The target was a DUF1659 domain-containing protein from Clostridium gasigenes: MAVNSVLVDSAVVVKYKVGVDTKGNDIIKSQRANDLNLLATEETLMDLGDIIGGFISYPISQVTNETVTLLSR

The starting binder was an antibody Fv, with paired heavy-chain and light-chain variable domains: VH: QITLKESGPTLVKPTQTLTLTCTVSGFSDIYYAVNWIRQPPGKALEWLGVIFALNFNMYNAAFMSRLTITKDNSKNQVVLTMNNMDPVDTATYYCARMDAGSGKYAIDYWGQGTLVTVSS VL: DIQMTQSPSSLSASVGDRVTITCKASQDINYYLAWYQQKPGKAPKLLIYDASNRHTGVPDRFSGSGYGTDFTFTISSLQPEDIATYFCQQRYDGTITFGQGTKLEIK

Here is the predicted structure of the unmutated complex.
């Protein structure tokens, strides 16, 4: 009996540095875009991350794609 | 040809929910964002929020508790929903394109605007 | 919240005059400022983006300058069709704020 795999959710999280604290550690903030188009390519997600970063006027430290996949038999 | 057109005009009563639809054409979903901006009669423009590709949106903090912007690419529509309308929300509402992909973030094309009147 | 204060709120000038409008931000916004023209009953039109760059099709008489908190918009030689209200707009840090506008009339 084969295992079925269905993508049911996708989100992108963009992290960016807004400063440095008194101990020299980076201060990181994040923005999340939920309910993404489930057919989006990794290139499209990176382009979106770059676009969001340019709008918020801070360097982007990280772009992460978070997915949820439903498994069944 | 680049176009944006707001639905309306609309009359709503206080406490009701406003729904406006912006029908768009002629530009890429990934590289251009759509803003909602309003202008009360005789007053300055107020930015409400922006929606990017893949349903990513950002709102003006003053409105975010009652504001939702959604996008339906199958219908080329960007939809504004604003809850709990009040007479002070009477304004001309615009949808407007922002050139995000070039790095300019310039708001270069505007709809003609739609009048929303909130009165008892 | 970033506030944009325009000066003057209105002005009257003759055809051919040099017109200067200023916009002051409540904090440093780098060069992330645009200028718009709005005629009565019409949507705004973009003139200048990123403080000094002229949008496509905008006549050379329109210019902008500034960085940080103090920005200037100039019409080098006022024309009759330039009667309008002019707005500045910042787009720093994921927010957008408009100035209150400057109403320009020709005497």
């Amino acid at each position: 009996m084969a295992v079925n795999s269905v993508l049911v959710d996708s989100a992108v999280v963009v992290k960016y540095k807004v400063g440095v604290d008194t101990k020299g550690n980076d201060i990181i903030k994040s923005q999340r875009a939920n309910d993404l188009n489930l057919l989006a390519t990794e290139e499209t997600l990176m382009d979106l991350g770059d676009i969001i970063g340019g709008f918020i006027s801070y360097p982007i430290s990280q772009v992460t794609n978070e997915t949820v996949t439903l498994l069944s038999r | 040809q680049i176009t944006l057109k707001e639905s309306g005009p609309t009359l709503v009563k206080p406490t009701q929910t406003l729904t406006l639809t912006c029908t768009v054409s002629g530009f890429s979903d990934i590289y251009y964002a759509v803003n909602w901006i309003r202008q009360p009669p005789g007053k300055a423009l107020e930015w409400l929020g922006v929606i990017f590709a893949l349903n990513f949106n950002m709102y003006n903090a003053a409105f975010m508790s009652r504001l939702t912007i959604t996008k339906d690419n199958s219908k080329n529509q960007v939809v504004l929903t604003m809850n709990n309308m009040d007479p002070v929300d009477t304004a001309t509402y615009y949808c407007a394109r922002m050139d995000a992909g070039s790095g300019k973030y310039a708001i270069d094309y505007w709809g003609q605007g739609t009048l929303v009147t909130v009165s008892s | 919240d970033i506030q944009m204060t325009q000066s003057p709120s209105s002005l009257s000038a003759s055809v051919g005059d040099r017109v200067t409008i200023t916009c002051k931000a409540s904090q440093d916004i780098n060069y992330y400022l645009a200028w718009y023209q709005q005629k009565p009953g019409k949507a705004p039109k973009l003139l200048i983006y990123d403080a000094s760059n002229r949008h496509t099709g905008v006549p050379d008489r329109f210019s902008g300058s500034g960085y940080g908190t103090d920005f200037t918009f100039t019409i080098s030689s006022l024309q009759p069709e330039d009667i309008a209200t002019y707005f500045c707009q910042q787009r720093y840090d994921g927010t957008i704020t408009f100035g209150q506008g400057t109403k320009l009339e020709i005497k």

The site centered on a helical stretch of the target, where L48, I51, I52, F55 and I56 offered a hydrophobic surface. Target S57 and Y58 followed in a loop, and the strand from Q31 to A33 and the loop around L36 lay nearby. Heavy-chain loops covered the helix, while light-chain CDR-L3 met its far end. Residues are numbered sequentially along each chain, not by an antibody scheme.

Each mutant was compared with the baseline, meaning the best design so far. All structures and binding effects here were computed, and would need experiments to confirm them.

## Heavy-chain Y105F and light-chain G94Y

Heavy-chain Y105, in CDR-H3, lay against target I51, G54 and F55 and hydrogen-bonded to the backbone of I51 and F55. Light-chain G94, in CDR-L3, shared a backbone hydrogen bond with target F55. Relative to the baseline, Y105F with G94Y was predicted to disfavor complex formation.

F105 kept the packing but lacked the hydroxyl for hydrogen bonding. Y94 kept its backbone bond and touched target F55 and I56, yet heavy-chain contacts with target T44, D47 and I56 were lost. The added bulk may have shifted the binder, though neither mutation was tested alone. Both were dropped.

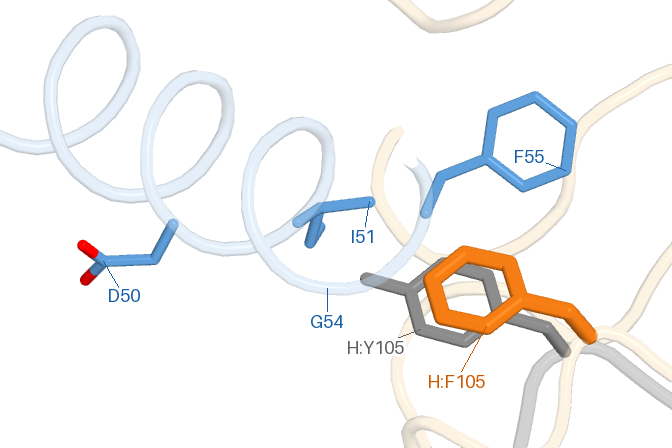
Heavy-chain Y105F, with the old side chain in gray, the new one in orange, and target D50, I51, G54 and F55 in blue. Each close-up shows one of several predicted models, with close polar atoms joined by dashes; some don't hold up in repeat predictions, and the text doesn't count them.

## Heavy-chain N55D and light-chain G94P

Heavy-chain N55, in CDR-H2, only grazed target N34 and D35, while light-chain G94 made its backbone bond to target F55. With N55D and G94P in place, the target was expected to be held more weakly.

The model gave no reliable placement, so there were no new contacts to read. Proline restricts the backbone and has no amide hydrogen to donate, which makes G94P a plausible suspect. The baseline stood.

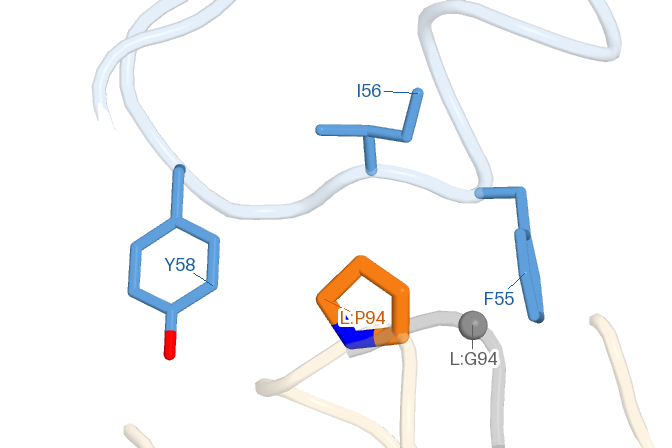
Light-chain G94P with target F55, I56 and Y58.

## Heavy-chain N55L and light-chain D93M

This mutant replaced heavy-chain N55, at the fringe of the site, and light-chain D93, which rested on target Y58 from CDR-L3. The modelled complex bearing N55L and D93M was about as tight as the baseline.

M93 still met target Y58, and L55 found no lasting partner. Extra hydrophobicity apparently bought little without new surface to cover, and neither mutation was kept.

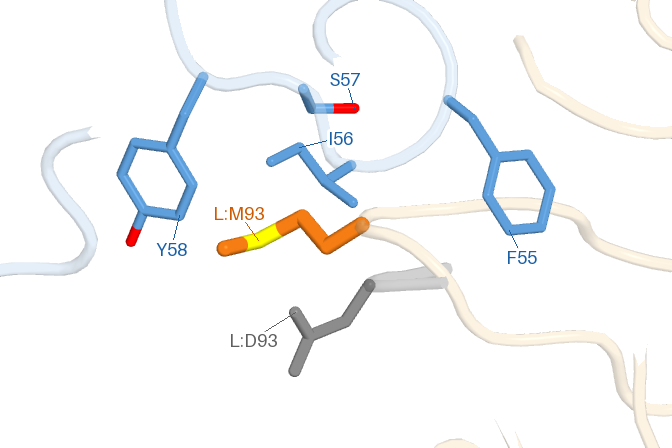
Light-chain D93M beside target F55, I56, S57 and Y58.

## Light-chain D93V and G94V

Valine replaced both light-chain D93, the neighbor of target Y58, and G94, the backbone partner of target F55. Swapping in the pair left a weaker predicted binder, which was discarded.

No dependable pose emerged to explain why. Glycine can adopt backbone angles that are difficult for other residues, so adjacent beta-branched valines may have distorted CDR-L3. That would fit the results for tyrosine and proline at light-chain position 94.

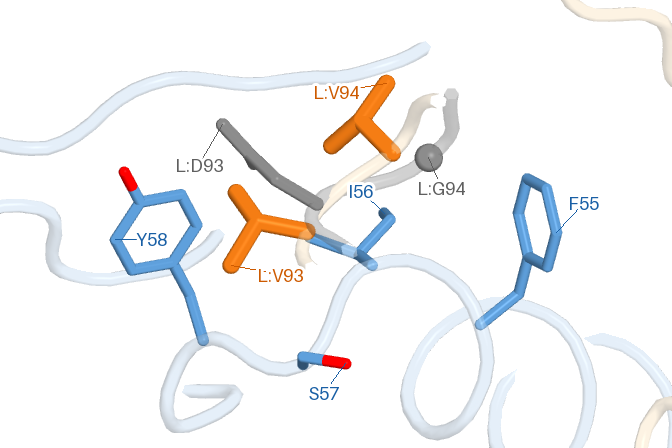
Light-chain D93V and G94V with target F55, I56, S57 and Y58.

## Heavy-chain L54I and N55Q

In CDR-H2, heavy-chain L54 touched target L36 and L48, and N55 skimmed target N34 and D35. The verdict on L54I with N55Q was that predicted binding stayed about the same.

I54 held on to target L48 and traded target L36 for A33, while Q55 made no consistent contact. One hydrophobic contact seems to have substituted for another. The baseline was unchanged.

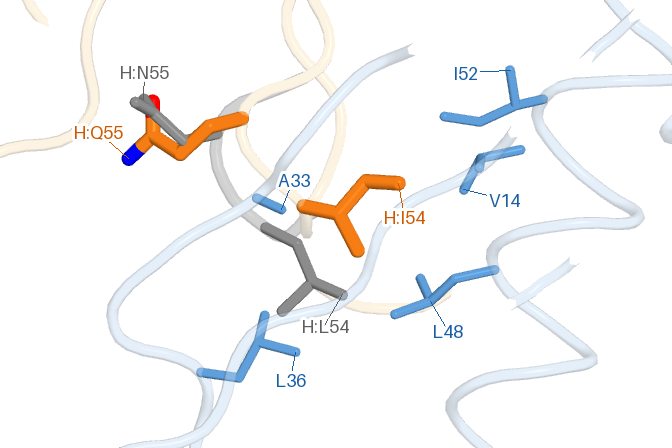
Heavy-chain L54I and N55Q near target A33, L36, L48 and I52, with the old binder laid onto the new pose.

## Heavy-chain V50Y and F52L

Heavy-chain V50 and F52, both in CDR-H2, pressed against target F55, and F52 also reached target I51. The predicted change in binding for V50Y with F52L was essentially none.

Y50 stayed on target F55, while L52 met target L48 and I51. Heavy-chain N55 gained a hydrogen bond to the backbone of target N34, but heavy-chain L54 lost target L36 and L48, and heavy-chain M58 lost target F55. Gains and losses may have cancelled, and the pair was set aside.

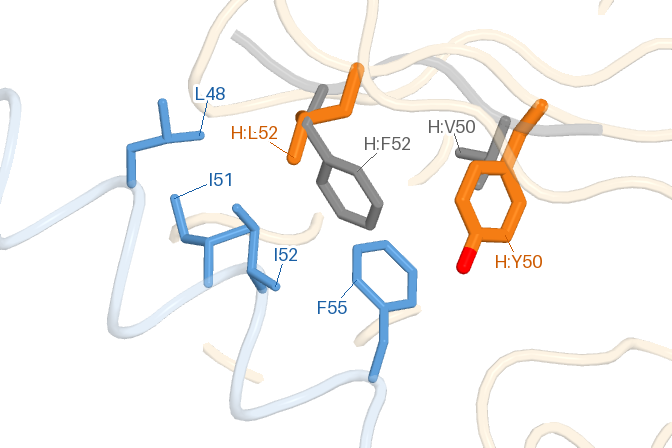
Heavy-chain V50Y and F52L with target L48, I51, I52 and F55.

## Heavy-chain Y105F and light-chain T95S

Heavy-chain Y105 both packed against the target helix and hydrogen-bonded to it, whereas light-chain T95, in CDR-L3, just brushed target F55. Relative to the baseline, Y105F with T95S seemed to leave modelled complex formation unaffected.

F105 still covered target I51, G54 and F55, and S95 remained peripheral. The tyrosine's hydrogen bonds vanished at no evident cost, as did the contact between heavy-chain I30 and target T44, suggesting that these were dispensable. The mutant was not carried forward.

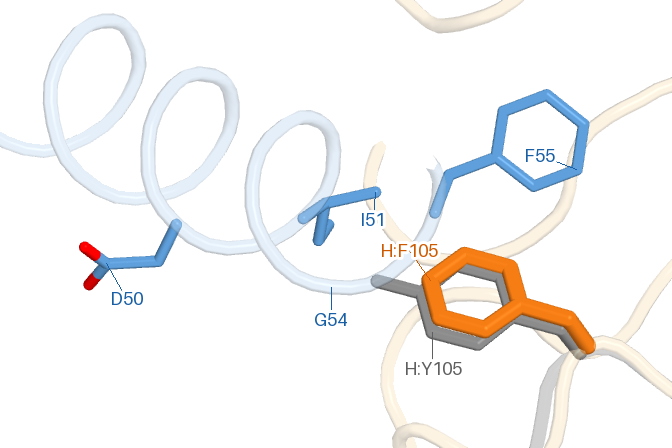
Heavy-chain Y105F beside target D50, I51, G54 and F55.

## Heavy-chain M58R and light-chain Y32V

Heavy-chain M58, in CDR-H2, sat against target F55 and I56, and light-chain Y32, in CDR-L1, lightly touched target S57. With M58R and Y32V, the target was expected to be held about equally tightly.

R58 kept the same partners, probably because arginine's hydrocarbon stem can stand in for methionine. V32 made no persistent contact, but there had been little to lose. The starting design remained the baseline.

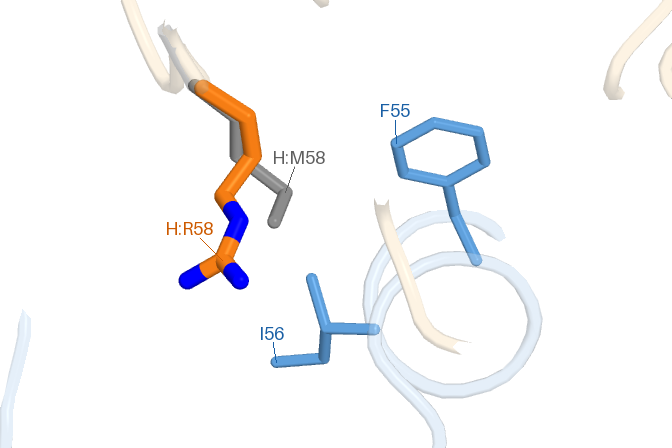
Heavy-chain M58R with target F55 and I56, with the old binder laid onto the new pose.

## Heavy-chain Y105M and light-chain T95I

This mutant again changed heavy-chain Y105, over target I51, G54 and F55, and light-chain T95, at the edge of target F55. The computed complex bearing Y105M and T95I was about as tight as the baseline.

M105 touched target G54 and F55 but lost I51 and the hydrogen bonds, while I95 stayed marginal. A flexible hydrophobic side chain appeared to be tolerable in place of the ring, at least in this pairing. Neither mutation was retained.

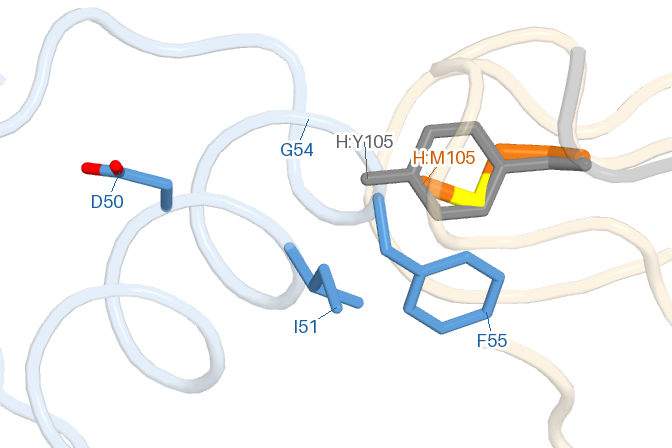
Heavy-chain Y105M with target D50, I51, G54 and F55.

## Heavy-chain A33G and Y105F

Heavy-chain A33, in CDR-H1, had no stable contact with the target, while Y105 lay on the helix at target I51, G54 and F55. Swapping in A33G and Y105F made a stronger predicted binder, which became the baseline.

G33 made no steady contact either, and F105 kept the ring's packing. The gains came elsewhere: heavy-chain framework residue W47 met target F55, heavy-chain A100 reached target I51, and light-chain D93 formed a backbone hydrogen bond with target I56. Heavy-chain contacts with target Q31 and I56 were lost.

Since Y105F had brought no gain in other pairings, removing the alanine's methyl group may have let the loops settle differently. A33G was never tested alone, however.

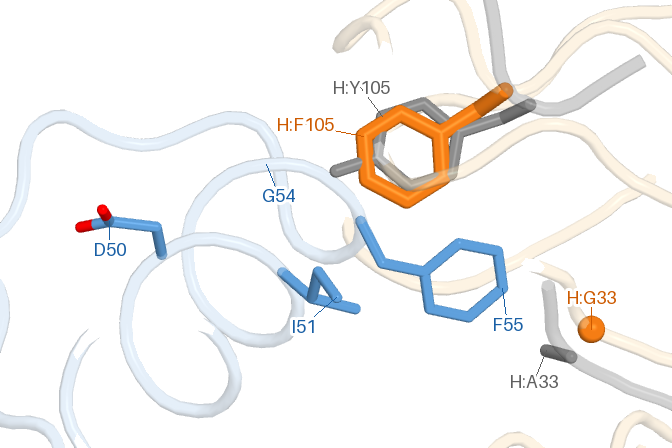
Heavy-chain A33G and Y105F with target D50, I51, G54 and F55.

## Heavy-chain F52L and light-chain D93L

Heavy-chain F52 contacted target I51 and F55. Light-chain D93 leaned on target Y58 and bonded to the backbone of target I56. For F52L with D93L, the prediction was better binding, and both were carried forward.

L52 touched only target F55, while L93 kept target Y58 and now hydrogen-bonded through its backbone to target S57. Heavy-chain A53 reached target L48, and heavy-chain N55 bonded to the backbone of target N34, although the contacts of heavy-chain W47 and A100 and light-chain Y32 faded. The N34 bond had also appeared in the earlier F52L mutant, so the smaller side chain may have let CDR-H2 move closer. That mutant gained nothing overall, so the credit here belongs to the pair.

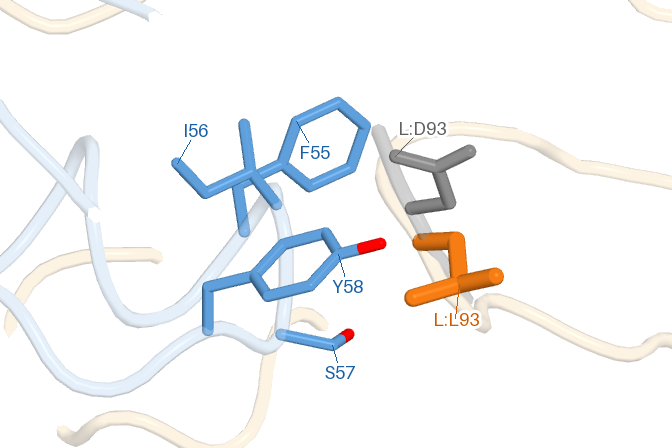
Light-chain D93L beside target F55, I56, S57 and Y58.

## Heavy-chain A100M and F105E

In CDR-H3, heavy-chain A100 now only grazed target I51, while F105 covered target I51, G54 and F55. The predicted change in binding for A100M with F105E was a large decrease, and the mutant was rejected.

M100 reached target I51 and F55. E105 touched target F55 and hydrogen-bonded to its backbone, but gave up I51 and G54. Heavy-chain L52 also lost target F55, and the bond to target N34 disappeared. Burying a carboxylate against a hydrophobic surface probably cost more than a hydrogen bond could repay, though crowding by methionine may have contributed.

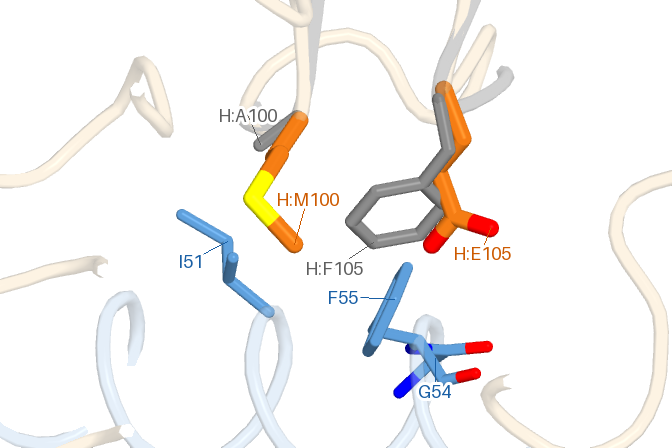
Heavy-chain A100M and F105E with target I51, G54 and F55.

## Heavy-chain F105L and light-chain Y32V

Heavy-chain F105 spanned target I51, G54 and F55, and light-chain Y32 had a faint contact with target S57. Relative to the baseline, F105L with Y32V was computed to disfavor complex formation.

L105 fell short of target I51, V32 had no steady partner, and light-chain R91 lost its hydrogen bond to the backbone of target G54. Y32V had been tolerated in an earlier pair, which points tentatively to the leucine. Methionine had also lost I51 without a penalty on the starting design, so leucine's branched shape or the lost R91 bond may have mattered more. The baseline held.

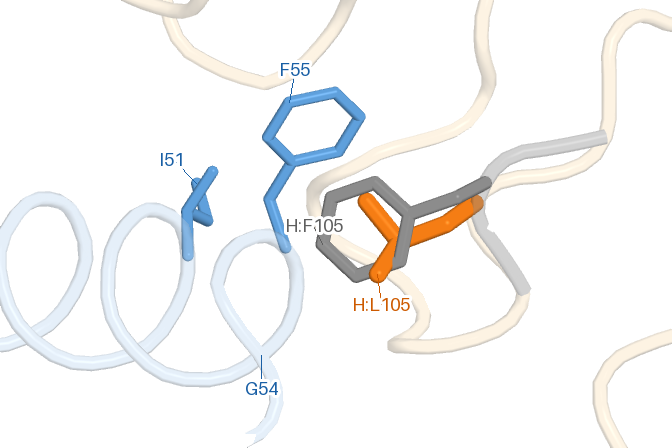
Heavy-chain F105L with target I51, G54 and F55.

## Heavy-chain A53W and L54V

In CDR-H2, heavy-chain A53 nestled against target L48 and I52, and L54 touched target L36. With A53W and L54V, the target was expected to be held more weakly.

W53 met target L36 instead of the helix, V54 only skimmed target D35, and heavy-chain L52 lost target F55. Tryptophan may have been too large for the space beside the helix, and valine too short to replace leucine. Both were dropped.

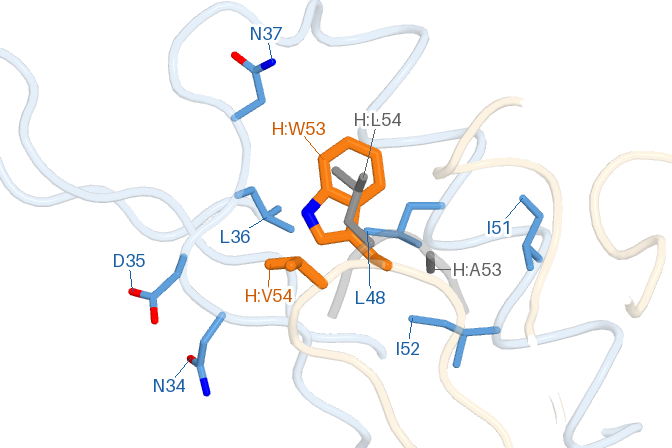
Heavy-chain A53W and L54V near target D35, L36, L48 and I52.

## Heavy-chain A53L and N55D

Heavy-chain A53 again started against target L48 and I52, while N55 touched target N34 and hydrogen-bonded to its backbone. The complex bearing A53L and N55D was predicted to be tighter than the baseline, and the pair was kept.

L53 stretched along target T44, D47, L48 and I51, while D55 made no lasting contact. Among nearby heavy-chain residues, L52 moved from target F55 to I51, W47 regained target F55, and L54 reached target A40. Heavy-chain I30 and Y31 lost their packing against target T44 and I51, respectively. Leucine's fit along the helix is the likeliest explanation, though its effect was not separated from that of N55D.

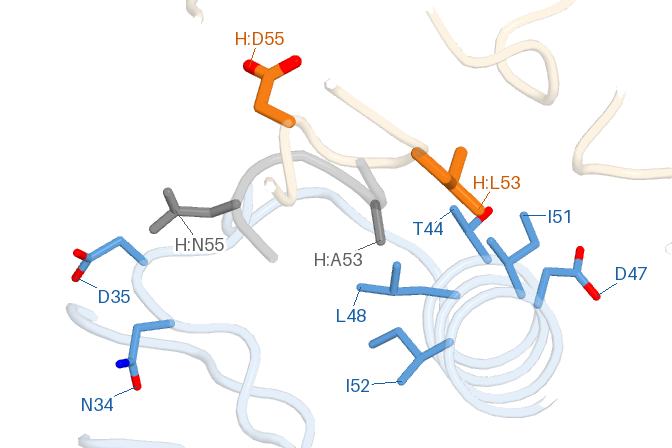
Heavy-chain A53L and N55D near target N34, T44, D47, L48 and I51.

## The resulting design and what this target wants

The best design overall was: VH: QITLKESGPTLVKPTQTLTLTCTVSGFSDIYYGVNWIRQPPGKALEWLGVILLLDFNMYNAAFMSRLTITKDNSKNQVVLTMNNMDPVDTATYYCARMDAGSGKFAIDYWGQGTLVTVSS VL: DIQMTQSPSSLSASVGDRVTITCKASQDINYYLAWYQQKPGKAPKLLIYDASNRHTGVPDRFSGSGYGTDFTFTISSLQPEDIATYFCQQRYLGTITFGQGTKLEIK

It carried heavy-chain A33G, F52L, A53L, N55D and Y105F, plus light-chain D93L. Its predicted binding was far better than that of the starting design, and its interface was modelled with confidence.

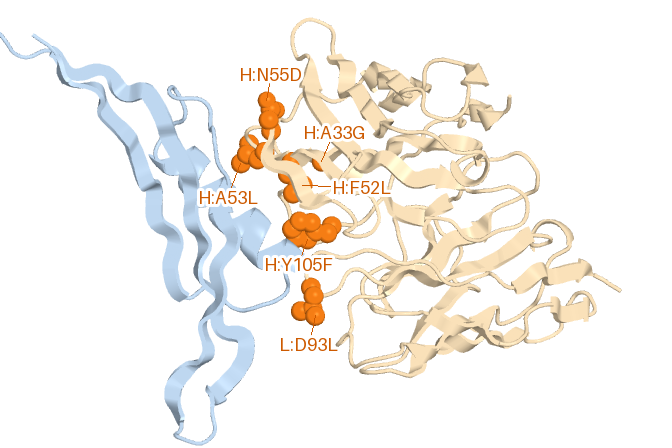
The whole final complex, with the target in pale blue, the binder in pale orange, and side chains that differ from the start as orange spheres.

The predictions favored hydrophobic cover for the target helix. Heavy-chain W47, V50, M58, M98 and F105 and light-chain I96 surrounded target F55. Leucines at heavy-chain positions 52 to 54, together with heavy-chain F56, covered the surface around target L48, I51 and I52. Glycine at heavy-chain 33 and leucine at light-chain 93, beside target Y58, were also favored, each as part of a pair.

Polar contacts bordered this patch. Heavy-chain Y31 hydrogen-bonded to target D47, and light-chain R91, L93 and G94 bonded to the target from G54 to S57, largely through backbone atoms. The hydrogen bonds of heavy-chain Y105 and N55 appeared expendable.

At heavy-chain 105, the predictions favored an aromatic ring, tolerated methionine, and went against the mutants carrying leucine or, especially, glutamate. They also argued against pairing a bulky tryptophan at heavy-chain 53 with a short valine at 54. At light-chain 94 they favored keeping glycine, since every mutant that replaced it was predicted to bind worse.